The target is a cold-shock DNA-binding protein from Desulfovibrionaceae, possibly a single domain of it.

Target sequence: MRYKGEVTWFNEQKGFGFISGEDGKDVFVHYTEIVRDGFQTLEPGERVTYGLTDEDTGPKAVEVRPEEEARVSTLL

Starting minibinder sequence: PPIREAAAIAIDYVKEQGGEFSEEDVRSMRETLDYLQRRIDEARAAGDEAATRRLRNIYENMENILREVLEAMQ

Modelled complex:
């Protein structure tokens, strides 16, 4: 299941941050789950898609990807 | 029993790495709250009720995260 959200905070030195899902819930993201060209960081306000772990460990994101890098205007 | 919140996961992660949240982390979280407040004000001014409600929920969640982080630093 894929979700959509917005990055609210990310610490590059510690390698983690938070995503605010369109469902209104905050989700933890570790840098190793970031899938993109280049460095595995996120910027506040960046729109992303992600999965949630099925584990009973809490709201952790998996496979965090930019919602759409090259064609954001296509979604208007 | 602990609450399984994103903040709790982050606090545990930082502890497992042998570190701690810093004053700079707190400052940046407060800056996020200020940014969110401005976005709420803009959405209200634009009459965008759905965005206003969504942004208020985000703001409240970030406030809770900051509170948990501050408690962990004591």
């Amino acid at each position: 299941m894929r979700y959509k959200g917005e990055v609210t905070w990310f610490n590059e030195q510690k390698g983690f941050g938070f995503i605010s899902g369109e469902d209104g819930k905050d989700v933890f993201v570790h840098y190793t789950e970031i899938v993109r060209d280049g460095f595995q960081t996120l910027e506040p306000g960046e729109r992303v898609t992600y999965g949630l772990t099925d584990e009973d460990t809490g709201p952790k994101a998996v496979e965090v990807r930019p919602e759409e890098e090259a064609r954001v205007s296509t979604l208007l | 029993p602990p609450i399984r919140e994103a903040a709790a996961i982050a606090i545990d992660y930082v502890k497992e790495q042998g570190g701690e949240f810093s004053e700079e982390d707190v400052r940046s979280m407060r800056e996020t709250l200020d940014y969110l407040q401005r976005r709420i004000d803009e959405a209200r001014a634009a009459g965008d009720e759905a965005a206003t409600r969504r942004l208020r929920n985000i703001y409240e969640n970030m406030e809770n995260i900051l509170r948990e982080v501050l408690e962990a630093m004591q």

All structures and outcomes here are computed predictions, and none has been tested by experiment.

The first mutant combines M29I in the binder's second helix with N61E in its third. In the starting design, M29 rests against target W9, and N61 against target D26. Predicted affinity falls sharply, so the starting design remains the incumbent. The mutant cannot be placed reliably on the target, which leaves no new contacts to interpret. A glutamate might be repelled by D26, and a branched isoleucine might fit W9 poorly, but this pair cannot separate the two effects.

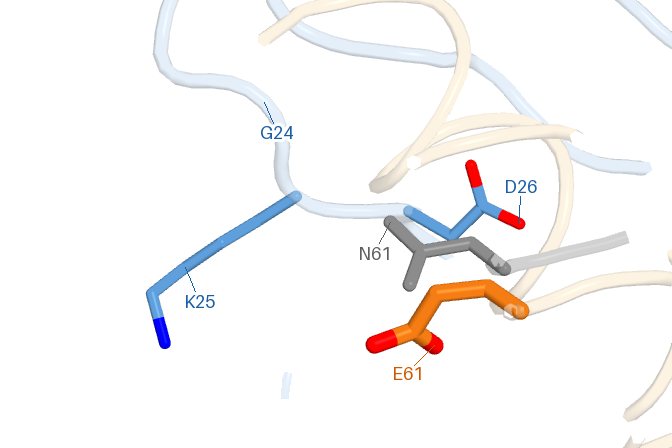
N61E is laid onto the starting design's pose near target G24, K25 and D26, with the old side chain gray, the new one orange and target residues blue. These views use one predicted model apiece and draw its polar contacts as dashes; the text follows the consensus of the predictions, so the two can differ.

A6M and I65L alter neighboring parts of the interface. Binder A6, in the first helix, contacts target F18, D26 and V27, while I65, in the third, meets F18 and D26. This mutant underperforms in silico by a wide margin. M6 keeps the alanine's partners, but L65 loses D26. Elsewhere, binder I9 leaves target G58, and binder F21 and M62 gain target W9 and T8, respectively. The scattered changes suggest that the helices shift to accommodate one or both substitutions.

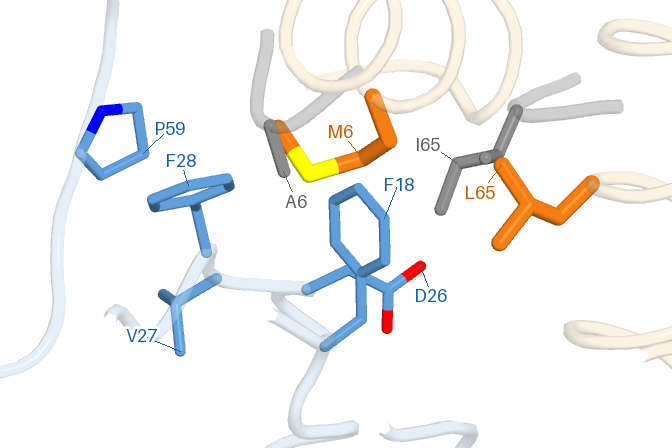
A6M and I65L are shown with target F18, D26, V27, F28 and P59.

F21V shortens a residue in the loop after the binder's first helix, where the phenylalanine lies against target F16. Predicted affinity decreases. The valine only grazes target K14, and binder V14 loses its contact with that lysine. New contacts, a backbone hydrogen bond from binder E20 to K14 and packing of binder S28 against target W9, do not make up the difference. Valine is probably too short to replace the aromatic contact with F16.

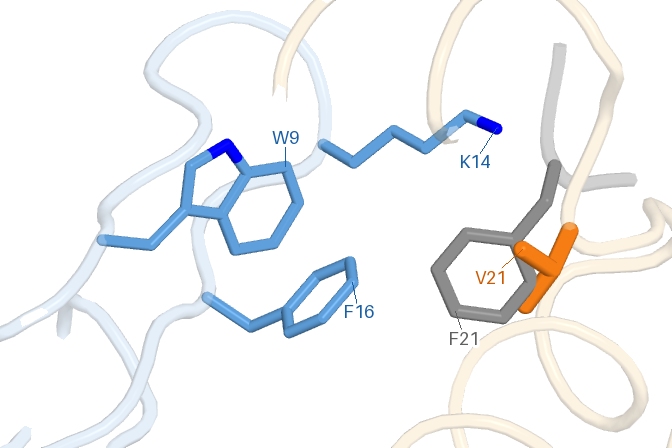
F21V is shown with target W9, K14 and F16.

I65F puts an aromatic ring in the third helix, where isoleucine touches target F18 and D26. The mutant underperforms the incumbent in silico. F65 retains F18 but trades D26 for target W9. Binder A6 also loses D26, while binder E20 gains a backbone hydrogen bond to target K14. Although a ring seems a natural partner for these aromatics, its bulk may lift the binder away from D26.

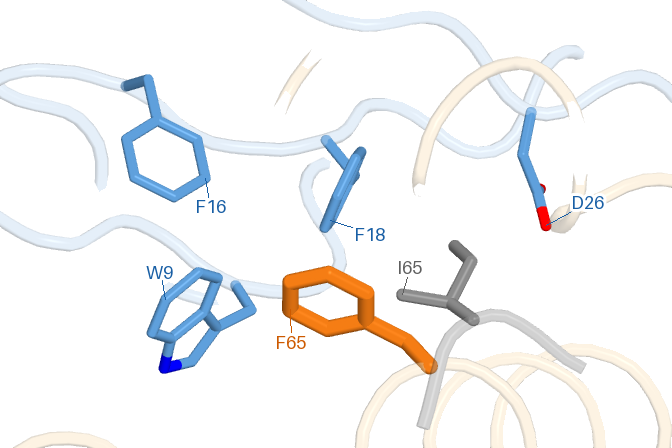
I65F appears among target W9, F16, F18 and D26.

E42R reverses a charge in the second helix, at a position with no persistent target contact. Predicted affinity rises, and this mutant becomes the incumbent. The arginine has no persistent partner either, so direct contacts do not explain the gain. The target carries more acidic than basic residues, and a less negative binder may suit it better at long range.

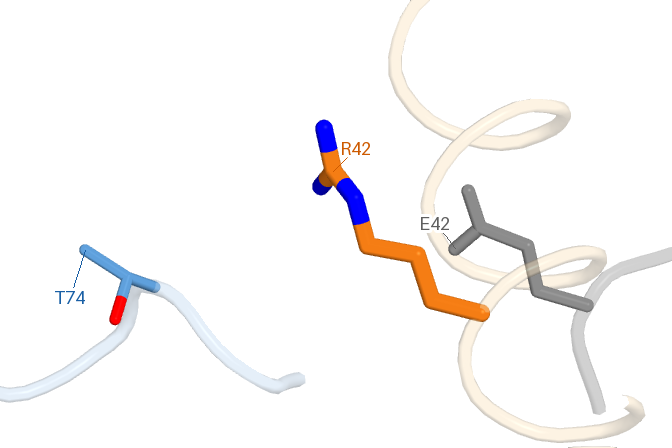
E42R is shown with target T74.

On the E42R background, A6L is paired with R54L. Binder A6 sits against target F18, D26 and V27, whereas R54, in the third helix, has no regular partner in this incumbent. Predicted affinity falls. L6 adds target F28 to the alanine's contacts, and L54 remains unengaged. However, binder T32 and N61 lose their hydrogen bonds to the backbone of target T8 and G24, and binder D25 comes away from target W9. Leucine may act as a wedge at position 6, although a cost from removing the arginine cannot be excluded.

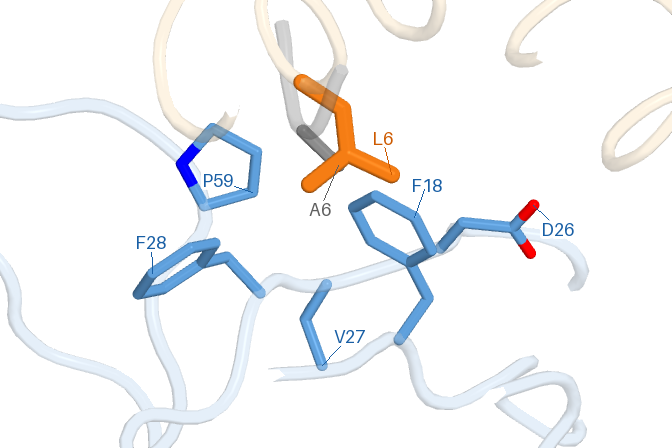
A6L is shown against target F18, D26, V27, F28 and P59.

M62F replaces a third-helix methionine that leans on target W9. The mutant outperforms the incumbent in silico, and M62F is carried forward with E42R. The phenylalanine contacts both T8 and W9 of the target, and binder Y35 now reaches target P44. Binder D25 and N61 stop packing against target W9 and D26, respectively. A broad, rigid ring probably covers this stretch of target strand better than a flexible methionine does.

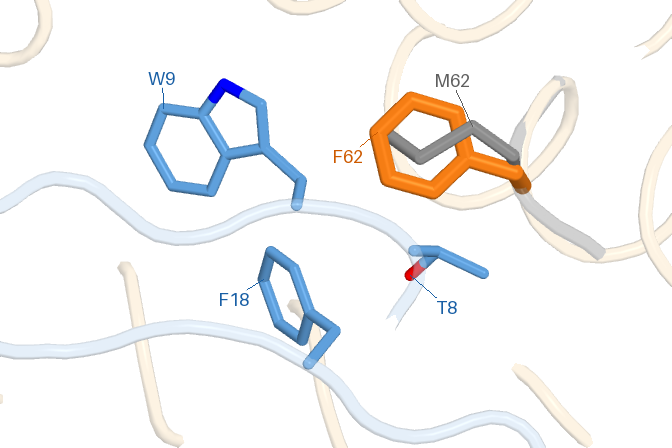
M62F appears with target T8, W9 and F18.

M29I now comes alone, changing the second-helix methionine that also rests on target W9. Predicted affinity decreases steeply. I29 still touches W9, and binder S28 gains packing there, but binder T32 no longer lies against target T8. Such modest changes hardly account for so large a loss. Isoleucine branches close to the backbone and likely cannot follow the tryptophan's surface as methionine does. This substitution could therefore explain much of the first mutant's result, leaving the effect of N61E unknown.

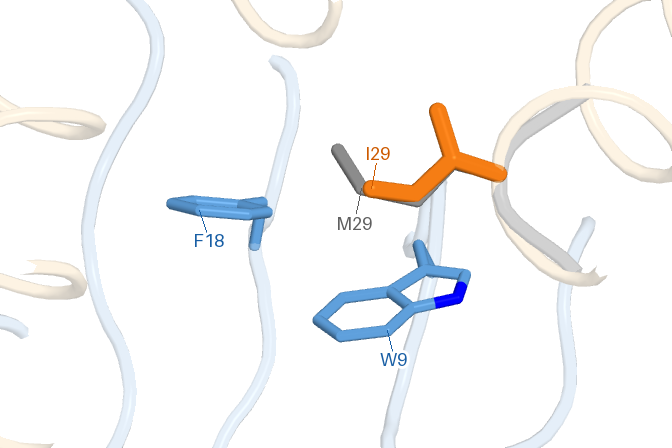
M29I is shown beside target W9 and F18.

Y13F removes a hydroxyl from the first helix. The tyrosine packs against target F16, F28 and H30, and forms hydrogen bonds with H30 and the backbone of target K14. Predicted affinity is essentially unchanged, and the incumbent keeps Y13. Phenylalanine preserves the ring contacts without the hydrogen bonds, while binder D25 regains target W9. The ring appears to do most of the work, perhaps because the hydroxyl's bonds merely replace those it would make with water.

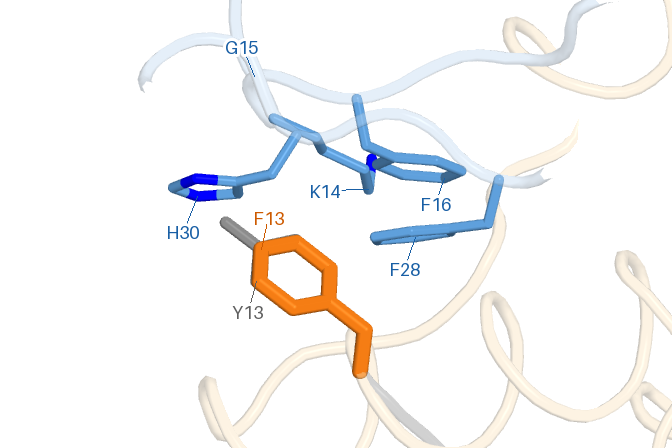
Y13F is shown with target K14, F16, F28 and H30.

The next mutant carries R4S, just before the first helix, and A8I, within it. Neither original residue touches the target consistently. Predicted affinity increases, and both substitutions join E42R and M62F in the incumbent. S4 only brushes target D26, I8 makes no lasting contact, and binder D25 again packs against target W9. These contacts offer little explanation. The pair may help seat the first helix, but neither substitution can be credited individually.

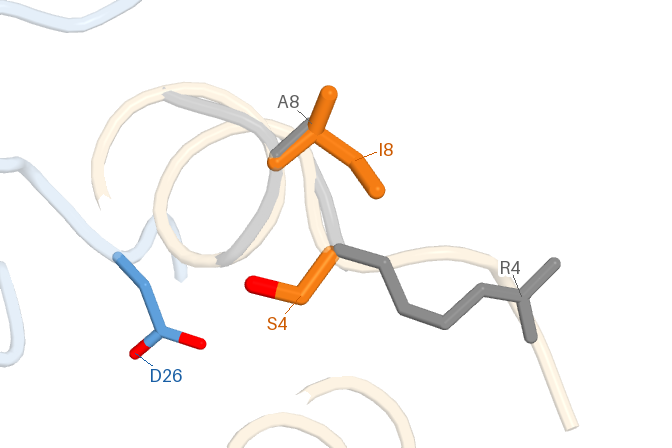
R4S and A8I are shown with target D26.

A10G and D25T change the first and second helices together. Binder A10 nestles among target F16, F18 and F28. Binder D25 touches target W9, accepts a hydrogen bond from N11 and forms a salt bridge with K14. In silico, the mutant underperforms severely. G10 makes only glancing contact with F16 and F28, and T25 keeps W9 but neither polar interaction. Binder V14 and T32 also lose their packing against target K14 and T8. Either substitution could be costly: glycine leaves a hydrophobic gap and tends to loosen a helix, while threonine cannot balance the lysine's charge.

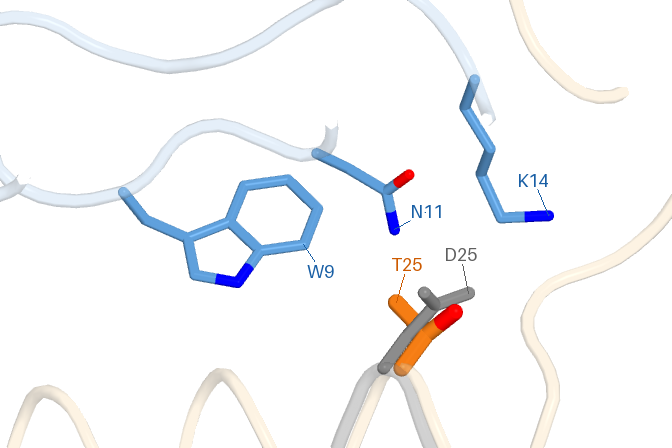
D25T is shown near target W9, N11 and K14.

N57S trims a third-helix asparagine that only skims target G24. The mutant performs about as well as the incumbent in silico and is not retained. Serine has no regular target contact, which suggests that the asparagine's marginal one contributes little.

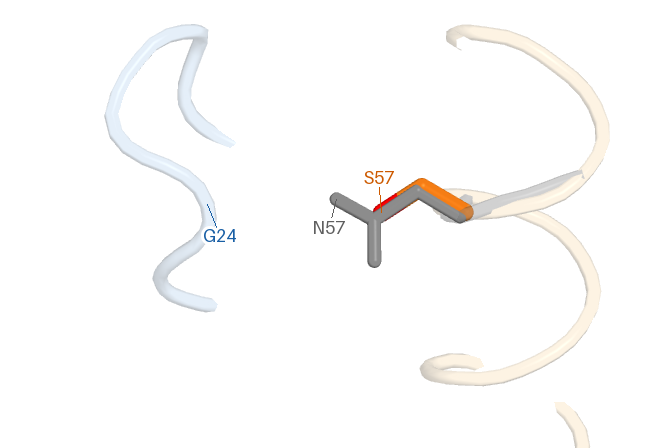
N57S appears with target G24.

A6Y is combined with I65L, replacing the alanine against target F18, D26 and V27 and the isoleucine against F18 and D26. There is a large fall in predicted affinity. Y6 keeps the alanine's partners and adds a hydrogen bond to D26, while L65 touches only F18. Binder N61 switches its hydrogen bond from the backbone of target G24 to D26, and binder F21 gains target W9. The new bonds seem unable to offset a poorer fit. Both mutants containing I65L fare very badly, but both also enlarge A6, so the blame cannot be assigned.

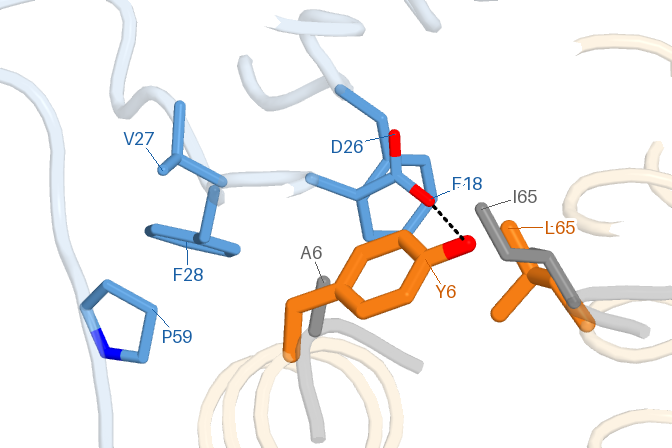
A6Y and I65L are shown with target F18, D26, V27, F28 and P59.

S22E adds a negative charge to the loop between the first two helices, where serine lightly touches target K14. Predicted affinity stays about level, and the incumbent stands. The glutamate makes the same faint contact and forms no salt bridge. A nearby opposite charge apparently offers little unless the two flexible side chains are held together.

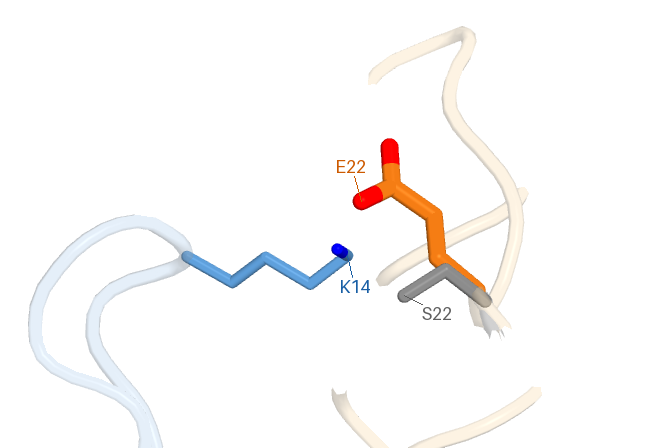
S22E is shown near target K14.

E68Q neutralizes a third-helix glutamate with no stable target contact. In silico, the mutant roughly matches the incumbent, which is kept. The glutamine also has no target partner. Removing negative charge is thus no general recipe here, and any electrostatic benefit of E42R may depend on its location or on the full reversal of charge.

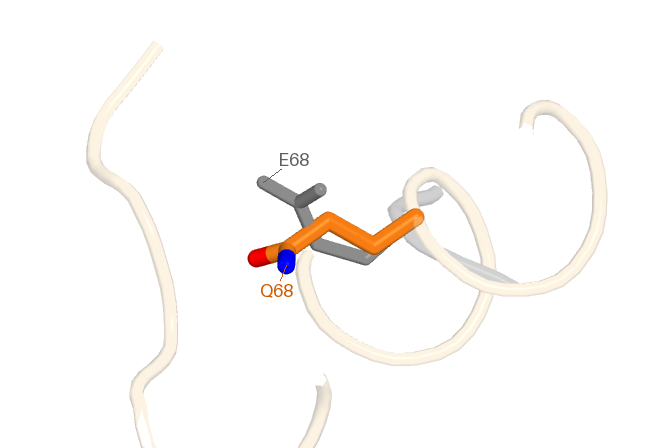
E68Q is shown with no target residue close enough to draw.

A6F and A7V enlarge adjacent first-helix alanines. Binder A6 contacts target F18, D26 and V27, while A7 just reaches F18. Predicted affinity decreases. F6 extends to target P59 while keeping the earlier partners, and V7 has no lasting contact. Binder F21 gains target W9, but binder N61 loses its hydrogen bond to the backbone of target G24. That bond also disappears in the A6L and A6Y mutants, suggesting that bulk at position 6 displaces the third helix, though A7V may contribute here.

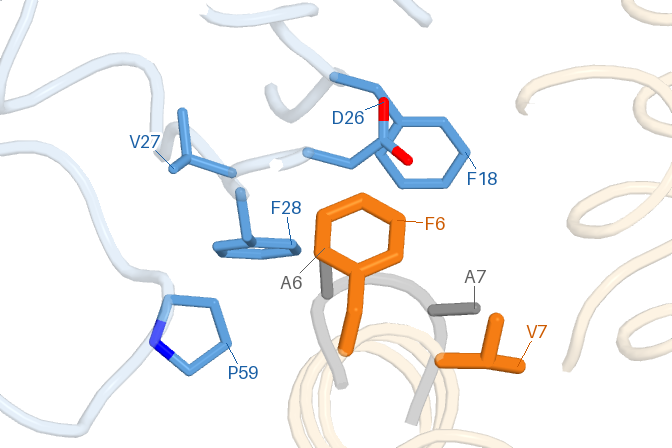
A6F and A7V appear with target F18, D26, V27, F28 and P59.

V14Y introduces a large aromatic side chain late in the first helix, where valine meets target K14 and F16. The mutant underperforms in silico. Tyrosine touches the same residues, and binder F21 gains target W9, so the contacts show no obvious cause. The ring may crowd a space that compact valine already fills.

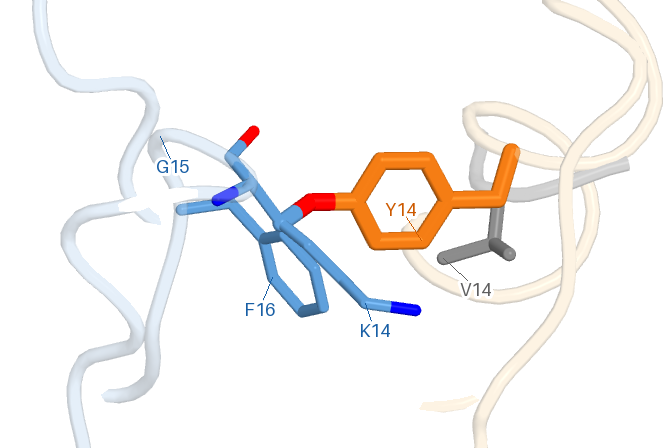
V14Y is shown beside target K14, G15 and F16.

F21N places a small polar residue in the binder loop, replacing the ring that contacts target F16. Predicted affinity falls. Asparagine only brushes target K14 and F16, and binder V14 loses K14, as it does with F21V. Since a smaller hydrophobic residue and a smaller polar one both underperform, the phenylalanine's size and shape probably matter, both for covering F16 and for supporting nearby packing.

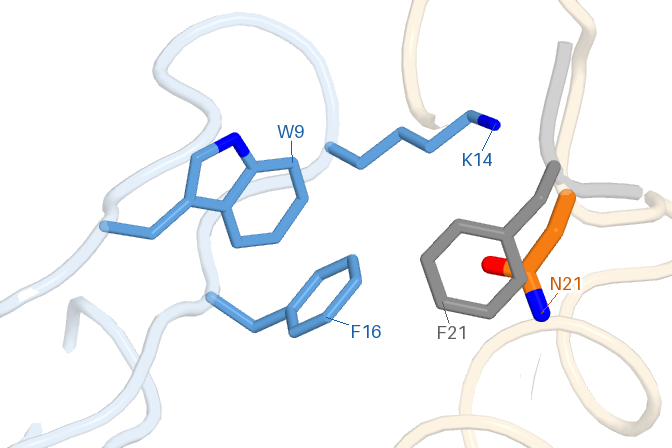
F21N is shown with target W9, K14 and F16.

The best design overall carries R4S, A8I, E42R and M62F. It far outperforms the starting design in silico, and its interface is predicted with confidence.

Its sequence is: PPISEAAIIAIDYVKEQGGEFSEEDVRSMRETLDYLQRRIDRARAAGDEAATRRLRNIYENFENILREVLEAMQ

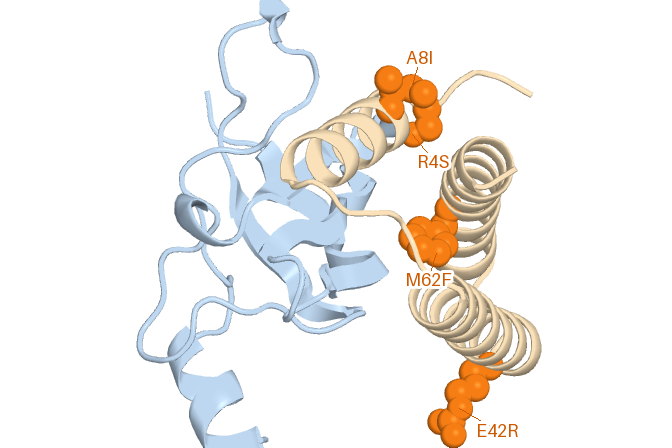
The final complex is shown with the target pale blue, the binder pale orange and the side chains that differ from the start as orange spheres.

The predictions favor a binder that fits closely over the target's aromatic strand residues W9, F16, F18 and F28. On the binder's first helix, that means small alanines at positions 6 and 10, a compact valine at 14, and an aromatic ring at 13, where tyrosine and phenylalanine serve about equally. Binder I9, never varied, extends this surface from target F28 to the G58–K60 loop. Phenylalanine is preferred at binder position 21, against target F16. Around target W9, the favored pairing is a flexible methionine at 29 and a phenylalanine at 62, while isoleucine at 65 spans target F18 and D26.

Polar contacts border this core in the final model. Binder D25 engages target N11 and K14, binder S28 bonds to target W9, and binder T32 and N61 bond to the target backbone at T8 and G24. Binder R39 and R54 form salt bridges with target E6. None of these binder residues is tested alone, so their individual value remains uncertain. The predictions also favor binder R42, and S4 together with I8, for reasons the contacts leave open, and are indifferent to N57S, S22E and E68Q.

For predicted affinity, the substitutions to avoid are M29I above all, then F21V, F21N, V14Y and I65F. Larger residues at position 6, I65L, A10G and D25T are also suspect, although each appears only in double mutants. Added contacts alone are a poor guide: several bulkier side chains reach new target residues while their mutants underperform in silico.